# Design review: a nanobody against elongation factor 1-beta

The target is elongation factor 1-beta from the TACK group.

Target sequence: MGAILVVYKVFPEDIVEDFEPLKAKIKAILPQASAIEGWGTEDVAFGLKALLVQIRFPEDKMGVVEEFEQALAKIQGVSQAEAFNIRRTSRD

Starting nanobody, numbered sequentially along the chain: QLQLVESGGGLVQAGGSMRLSCAASGSGYTLVSGWHRQAPGKQRELVAAIGKGSTKYDDSVKGRFTISRDNTKNTVYLQMNSLKVEDTAVYYCARLALGGGLRKYWGQGTQVTVSS

In silico complex, binder last:
């Protein structure tokens, strides 16, 4: 079964030293049949870091990516989120 | 487009105090404001940063420097107390802001010289 792999770069609205609360909020909005495959951080500027998350979405569910992206942008404490890397897994 | 202008630098004796100001003009929503410094022959380093409800300081200035802001004047300050010769540098204010994309903006720099 094919999947859509997306890495999101999530910009907090403030300097964040501990990302666990934000990670929990992201986990809470994860769509059905989707999985978080990993986390990371990236220095942005002036002590602000972005949170990176890779998500596997089911290829055969319409609207699941858009639903997640709309919810992600509305999380309290997020100033901006963008897809950073998008890949499809193939099946023969 | 955001423009930043530093002021308040100059010559000060060790143990003294100085306040730097960074006035901003133009458009953009600021996520983080900061002060950096560059000593002769060294790379620019973060000194202090202020976000919506947080501050961050380099260990070498904790307890001596205070970053603050006045949103009505769109101005960020760096209060420097108990100054040391090692604090001698050009100080730059900076902002991470949204204005058609996430961008870093820098001021021109102001010299701070601490004499012994």
């Amino acid at each position: 079964m094919g999947a859509i792999l997306v890495v999101y770069k999530v910009f907090p609205e403030d300097i964040v030293e501990d990302f666990e609360p934000l990670k929990a909020k992201i986990k809470a909005i994860l769509p059905q049949a989707s999985a978080i495959e990993g986390w990371g951080t990236e220095d942005v500027a002036f002590g602000l870091k972005a949170l990176l998350v890779q998500i596997r979405f089911p290829e055969d569910k319409m609207g699941v990516v858009e639903e997640f992206e709309q919810a992600l942008a509305k999380i309290q404490g997020v100033s901006q989120a963008e897809a950073f890397n998008i890949r499809r897994t193939s099946r023969d | 487009q955001l423009q930043l202008v530093e002021s308040g630098g100059g010559l000060v004796q060790a143990g003294g105090s100085m306040r730097l100001s960074c006035a901003a003009s133009g458009s953009g929503y600021t996520l983080v404001s900061g002060w950096h410094r560059q000593a002769p022959g060294k790379q620019r380093e973060l000194v202090a940063a202020i976000g919506k409800g947080s501050t961050k300081y380099d260990d070498s200035v904790k307890g001596r420097f205070t970053i603050s802001r006045d949103n009505t004047k769109n101005t960020v300050y760096l209060q420097m107390n108990s100054l040391k010769v090692e604090d001698t540098a050009v100080y730059y204010c900076a902002r991470l802001a949204l204005g058609g994309g996430l961008r870093k903006y820098w001021g021109q720099g102001t010299q701070v010289t601490v004499s012994s």

All structures and effects on binding are computed predictions, untested by experiment.

## CDR3 beside target F46

The first mutant combines G28->A, G53->D, R103->S and K104->D. Binder G53 makes a backbone hydrogen bond to target D14, K104 rests against target A45 and F46, and the other two lack steady contacts. Swapped into the starting design, these edits do not alter predicted binding, so the start remains the current lead. D53 keeps the bond despite bringing a like charge near D14, while D104 only grazes F46.

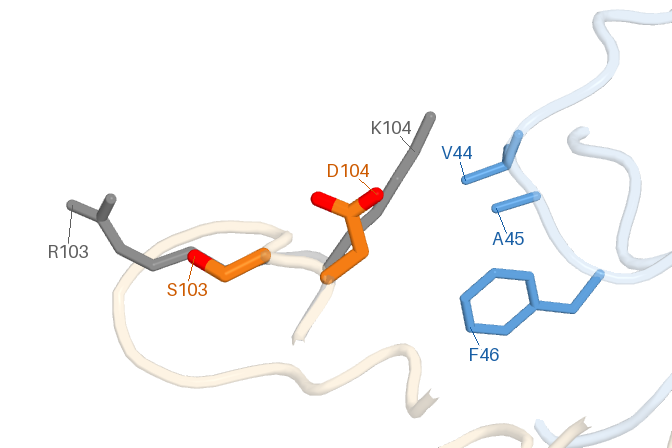
K104->D and R103->S are shown by target V44, A45 and F46, with old side chains gray, new ones orange and target residues blue. These views use one predicted model apiece and draw its polar contacts as dashes; only those that persist from model to model count as bonds in the text.

K104->P changes only the lysine lying against target A45 and F46. The mutant is predicted to be affinity-neutral and is not kept. Proline still touches F46, suggesting that the lysine's charge adds little.

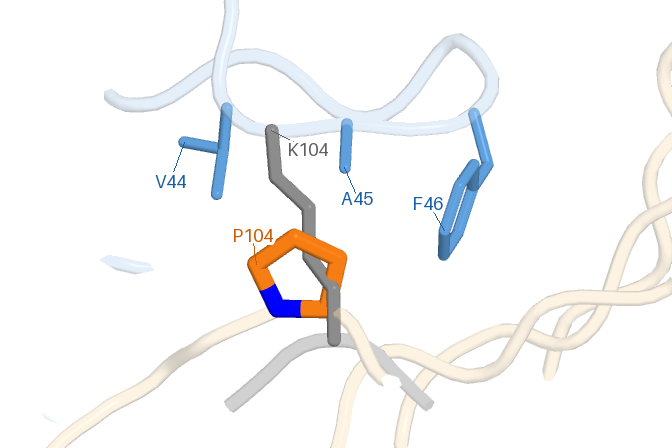
K104->P is shown with target V44, A45 and F46.

## CDR1 and CDR2 around target S79 and D14

The next mutant carries L31->K, G51->P, S54->G and R95->K. Binder L31 touches target S79, and S54 hydrogen-bonds to target D14. G51 brushes target D14 and I15, and R95 brushes target F46. Judged against the current lead, the predicted effect on binding is a reduction. The complex has no reliable modeled arrangement, so contacts cannot explain the loss.

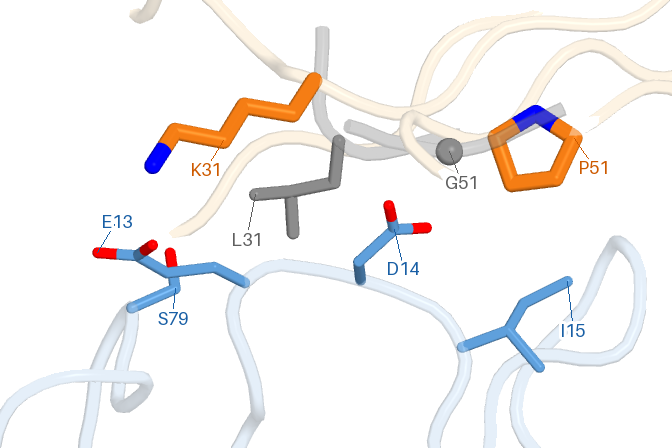
L31->K and G51->P are shown with target E13, D14, I15 and S79.

L31->W puts a large aromatic group where leucine touches target S79. With it in place, predicted binding rises sharply, and the mutant becomes the current lead. W31 lies against target F11, P12 and V44 and hydrogen-bonds to the P12 backbone. In CDR3, L98 gains target F11, L102 gains target V44 and G99 bonds to target Q80, while L96 leaves target V44 and L48. The indole probably suits this site by covering nonpolar surface while donating a hydrogen bond.

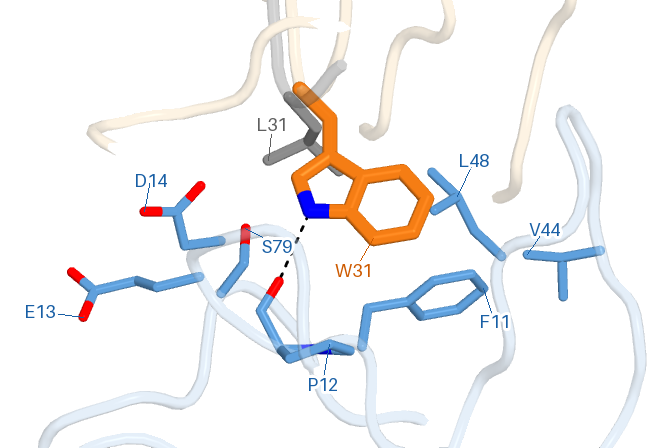
L31->W is shown with target F11, P12, V44, L48 and S79.

Y29->H, K52->Y, G53->K and R95->W come together. Binder K52 forms a salt bridge with target E13, and both K52 and G53 make backbone bonds to target D14. Y29 and R95 only skim target S79 and F46, respectively. The set is predicted to impair binding. H29 gains a hydrogen bond to S79 and the backbone bonds survive, but W95 has no steady contact and the salt bridge disappears. That lost charge pair is a plausible cause, though no edit is isolated.

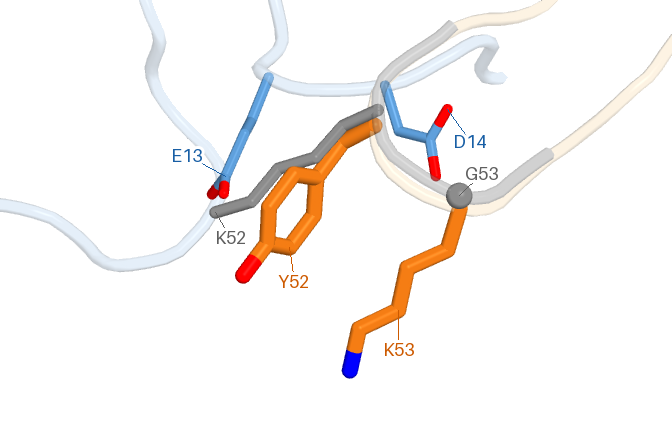
K52->Y and G53->K are shown with target E13 and D14.

## CDR3 over target F46 and F11

A94->R enlarges a small binder residue that touches target F46. The edit is modeled as affinity-reducing. R94 still meets F46, and binder A49, K56 and K104 gain contacts, so the contacts do not explain the result. Placing a charge in these nonpolar surroundings may be costly.

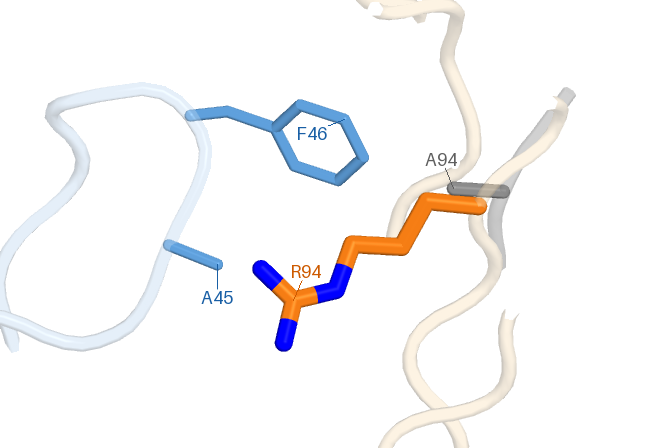
A94->R is shown with target A45 and F46.

Another mutant joins G51->E, L96->T, L98->Q and L102->G. Binder G51 grazes target D14 and I15, while the three leucines together cover target F11, V44, A45, F46 and Q80. The computed effect on binding is a large reduction. The nanobody cannot be placed with confidence. Removing so much nonpolar surface may be responsible, as may adding an acid near D14.

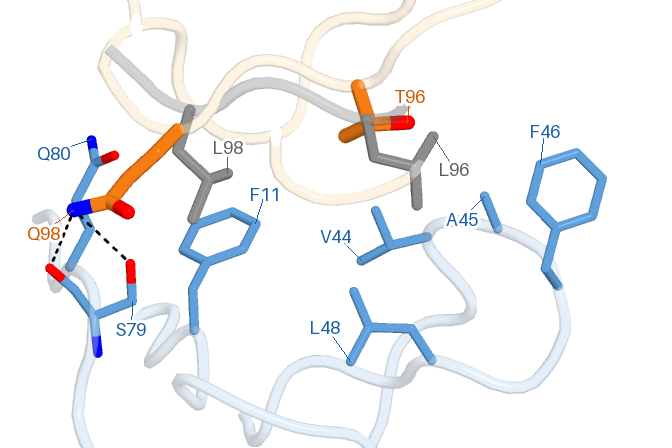
L98->Q and L96->T are shown with target F11, A45, F46 and Q80.

L96->W adds bulk where the binder's leucine meets target A45 and F46. With this edit, predicted binding falls steeply. W96 touches target A45 and L48, but both it and binder A94 lose F46. The ring seems to disrupt the fit around F46, and a new salt bridge from binder K56 to target E17 does not compensate.

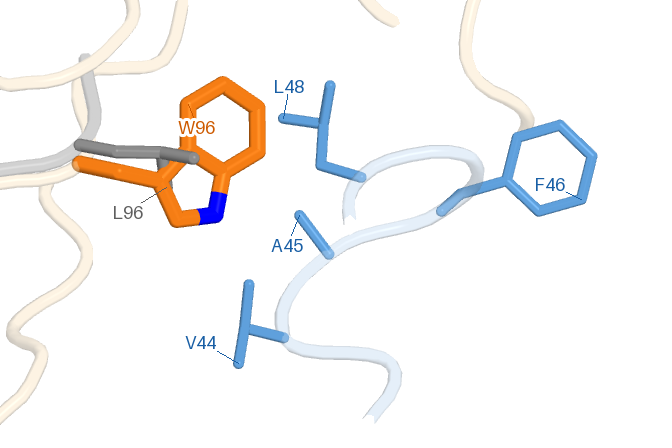
L96->W is shown with target V44, A45, F46 and L48.

## The polar contacts at target S79 and D14

Y29->R replaces a CDR1 tyrosine that hardly reaches target S79. Swapped in, it boosts predicted binding and joins W31 in the current lead. R29 hydrogen-bonds to both the backbone and the side chain of S79, probably helped by arginine's reach and multiple donors.

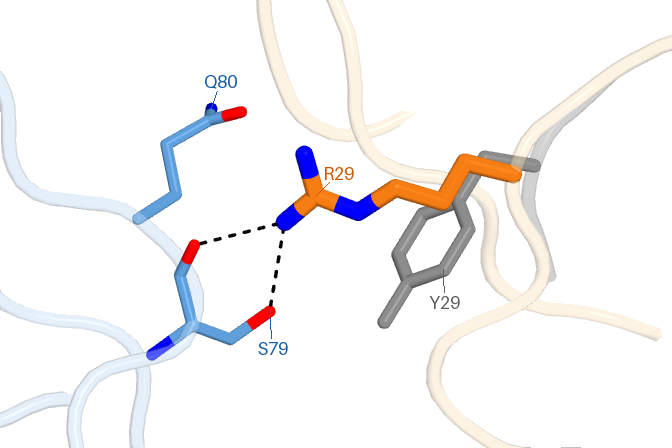
Y29->R is shown with target S79 and Q80.

S54->R changes a CDR2 serine with backbone and side-chain hydrogen bonds to target D14. The mutant is affinity-neutral in the model and is not adopted. R54 keeps the backbone bond, lies along target D14 and I15 and bonds to the I15 backbone. These gains may simply offset the lost serine bond.

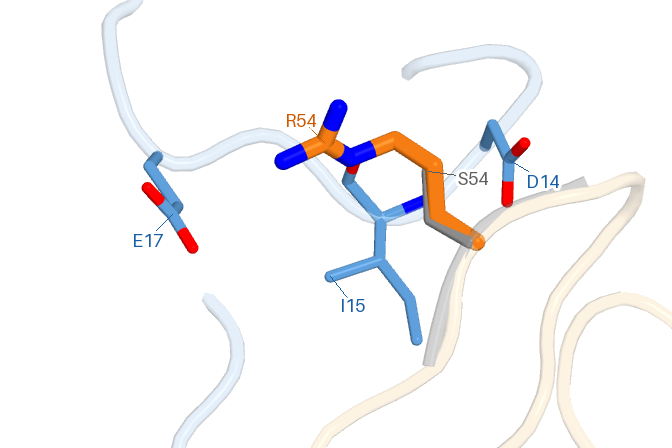
S54->R is shown with target D14, I15 and E17.

## The surface around target F11, P12 and G47

W31->L restores the starting residue where tryptophan now contacts target F11, P12, V44 and L48. Against the current lead, the expected effect on binding is a large reduction. L31 returns to target S79, and binder R29 loses its bonds there. Tryptophan may therefore also help position CDR1.

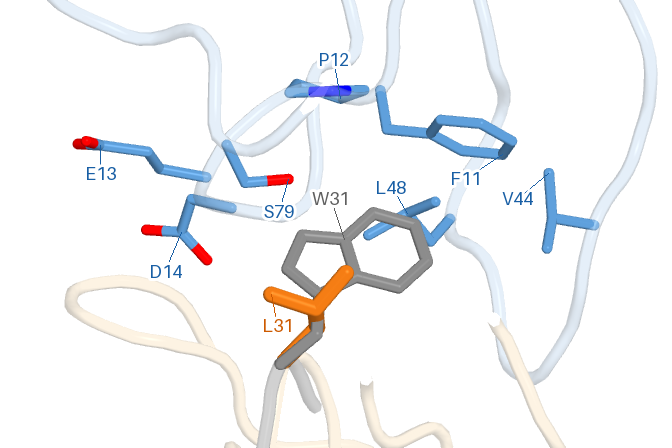
W31->L is shown with target F11, P12, V44, L48 and S79.

K56->Y replaces a CDR2 lysine that hydrogen-bonds to the backbone of target G47. With tyrosine in place, modeled binding drops sharply. The bond is gone, Y56 only grazes target I15, and binder V32 loses its contact with I15. The stiffer ring probably cannot reach the backbone as lysine does.

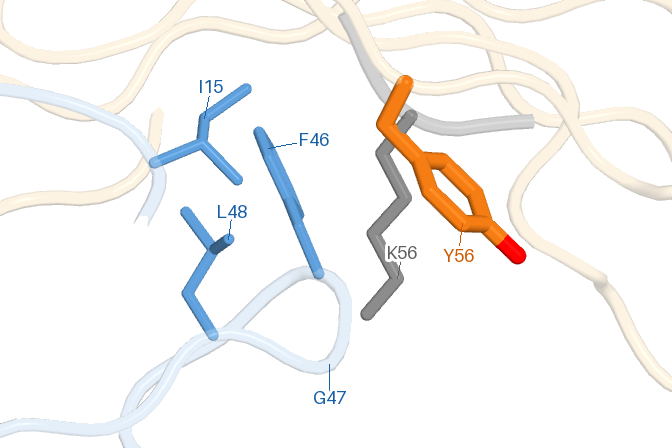
K56->Y is shown with target I15, F46, G47 and L48.

W31->I puts a branched aliphatic residue in place of the ring on target F11, P12, V44 and L48. The edit severely impairs predicted binding. I31 touches target E13 instead, and binder R29 again loses target S79. As with leucine, being nonpolar appears insufficient without the indole's size and hydrogen bond.

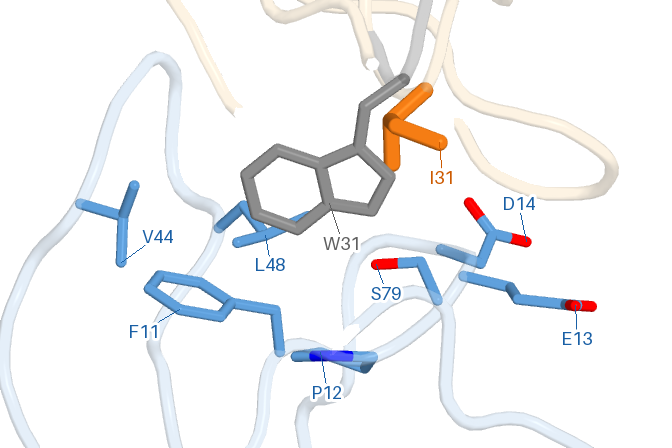
W31->I is shown with target F11, P12, E13, V44 and L48.

G28->A, R29->Y, W31->L and G99->L form the next mutant. Binder G28 has no steady contact, R29 bonds to target S79, W31 covers the patch around target F11, and G99 makes a backbone bond to target Q80. The combination is predicted to be strongly affinity-reducing. Y29 barely reaches S79, L31 lies on target L48 and S79, and L99 has no lasting contact. W31->L alone causes a large loss, so the other edits' share is unclear.

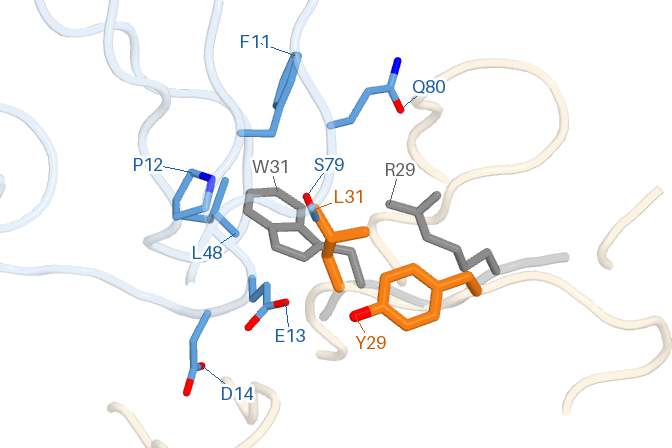
W31->L and R29->Y are shown with target F11, P12, L48, S79 and Q80.

## CDR2 at target D14 and CDR1 at target S79

The following mutant combines G28->A, G53->D, S54->R and K104->S. Binder G53 and S54 bond to target D14, K104 now only brushes target A45, and G28 has no steady partner. The predicted effect on binding is an improvement, and all four edits enter the current lead. D53 and R54 keep the backbone bonds, although D53 sits near a like charge, and R54 lies along target D14 and I15. A28 and S104 make no steady contact. Binder W106 gains target F46, while V32 loses target I15. The contacts offer no clear explanation, and no single edit earns the credit, since even S54->R is neutral alone.

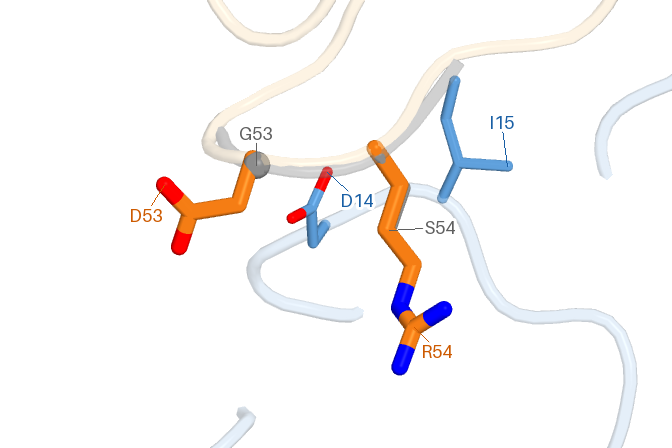
S54->R and G53->D are shown with target D14 and I15.

R29->Y, now alone, replaces an arginine that bonds to target S79 and Q80. With tyrosine restored, predicted binding falls, and the current lead stands. Y29 only skims S79, and binder W31 loses target L48, supporting the inference that arginine's hydrogen bonds help anchor CDR1.

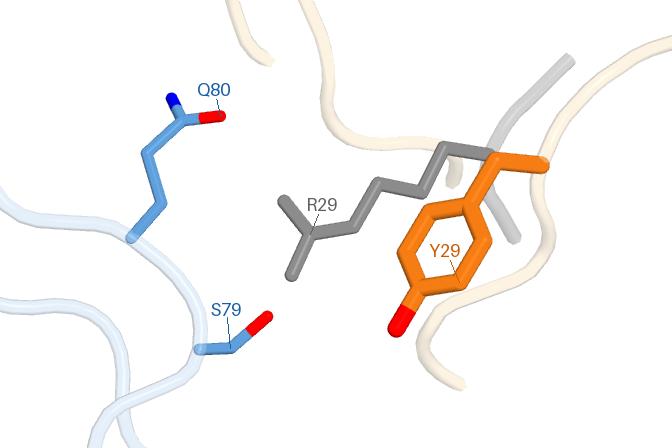
R29->Y is shown with target S79 and Q80.

## The whole interface

The best design carries G28->A, Y29->R, L31->W, G53->D, S54->R and K104->S. It is predicted to bind far better than the start, with a confidently modeled interface.

Final sequence: QLQLVESGGGLVQAGGSMRLSCAASGSARTWVSGWHRQAPGKQRELVAAIGKDRTKYDDSVKGRFTISRDNTKNTVYLQMNSLKVEDTAVYYCARLALGGGLRSYWGQGTQVTVSS

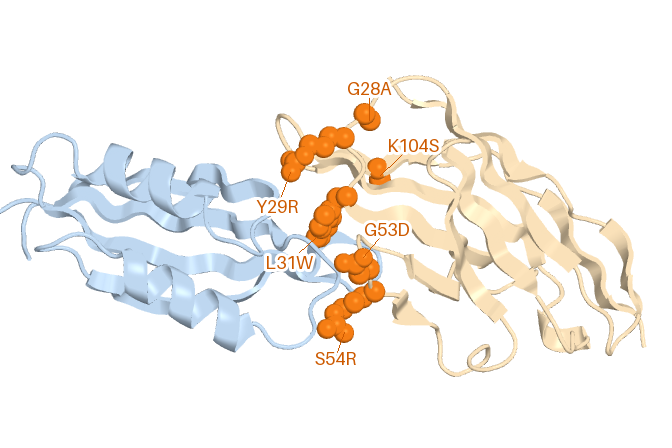
The final complex is shown with the target pale blue, the binder pale orange and side chains that differ from the start as orange spheres.

The predictions favor tryptophan at binder position 31, covering target F11, P12, V44 and L48, and arginine at 29, bonding to target S79 and Q80. They favor keeping target F46 enclosed by binder V32, H36, L46, A94, L96 and W106, and keeping K56 for the target's G47 backbone. Binder K52 opposite target E13, and L98 and L102 on target F11, also look worth retaining, though the evidence comes only from combined edits. Binder positions 53 and 54 tolerate some change while their backbone bonds to target D14 persist, and 104 is permissive. The models disfavor aliphatic replacements at 31, tyrosine at 29 or 56, and bulkier residues at 94 or 96.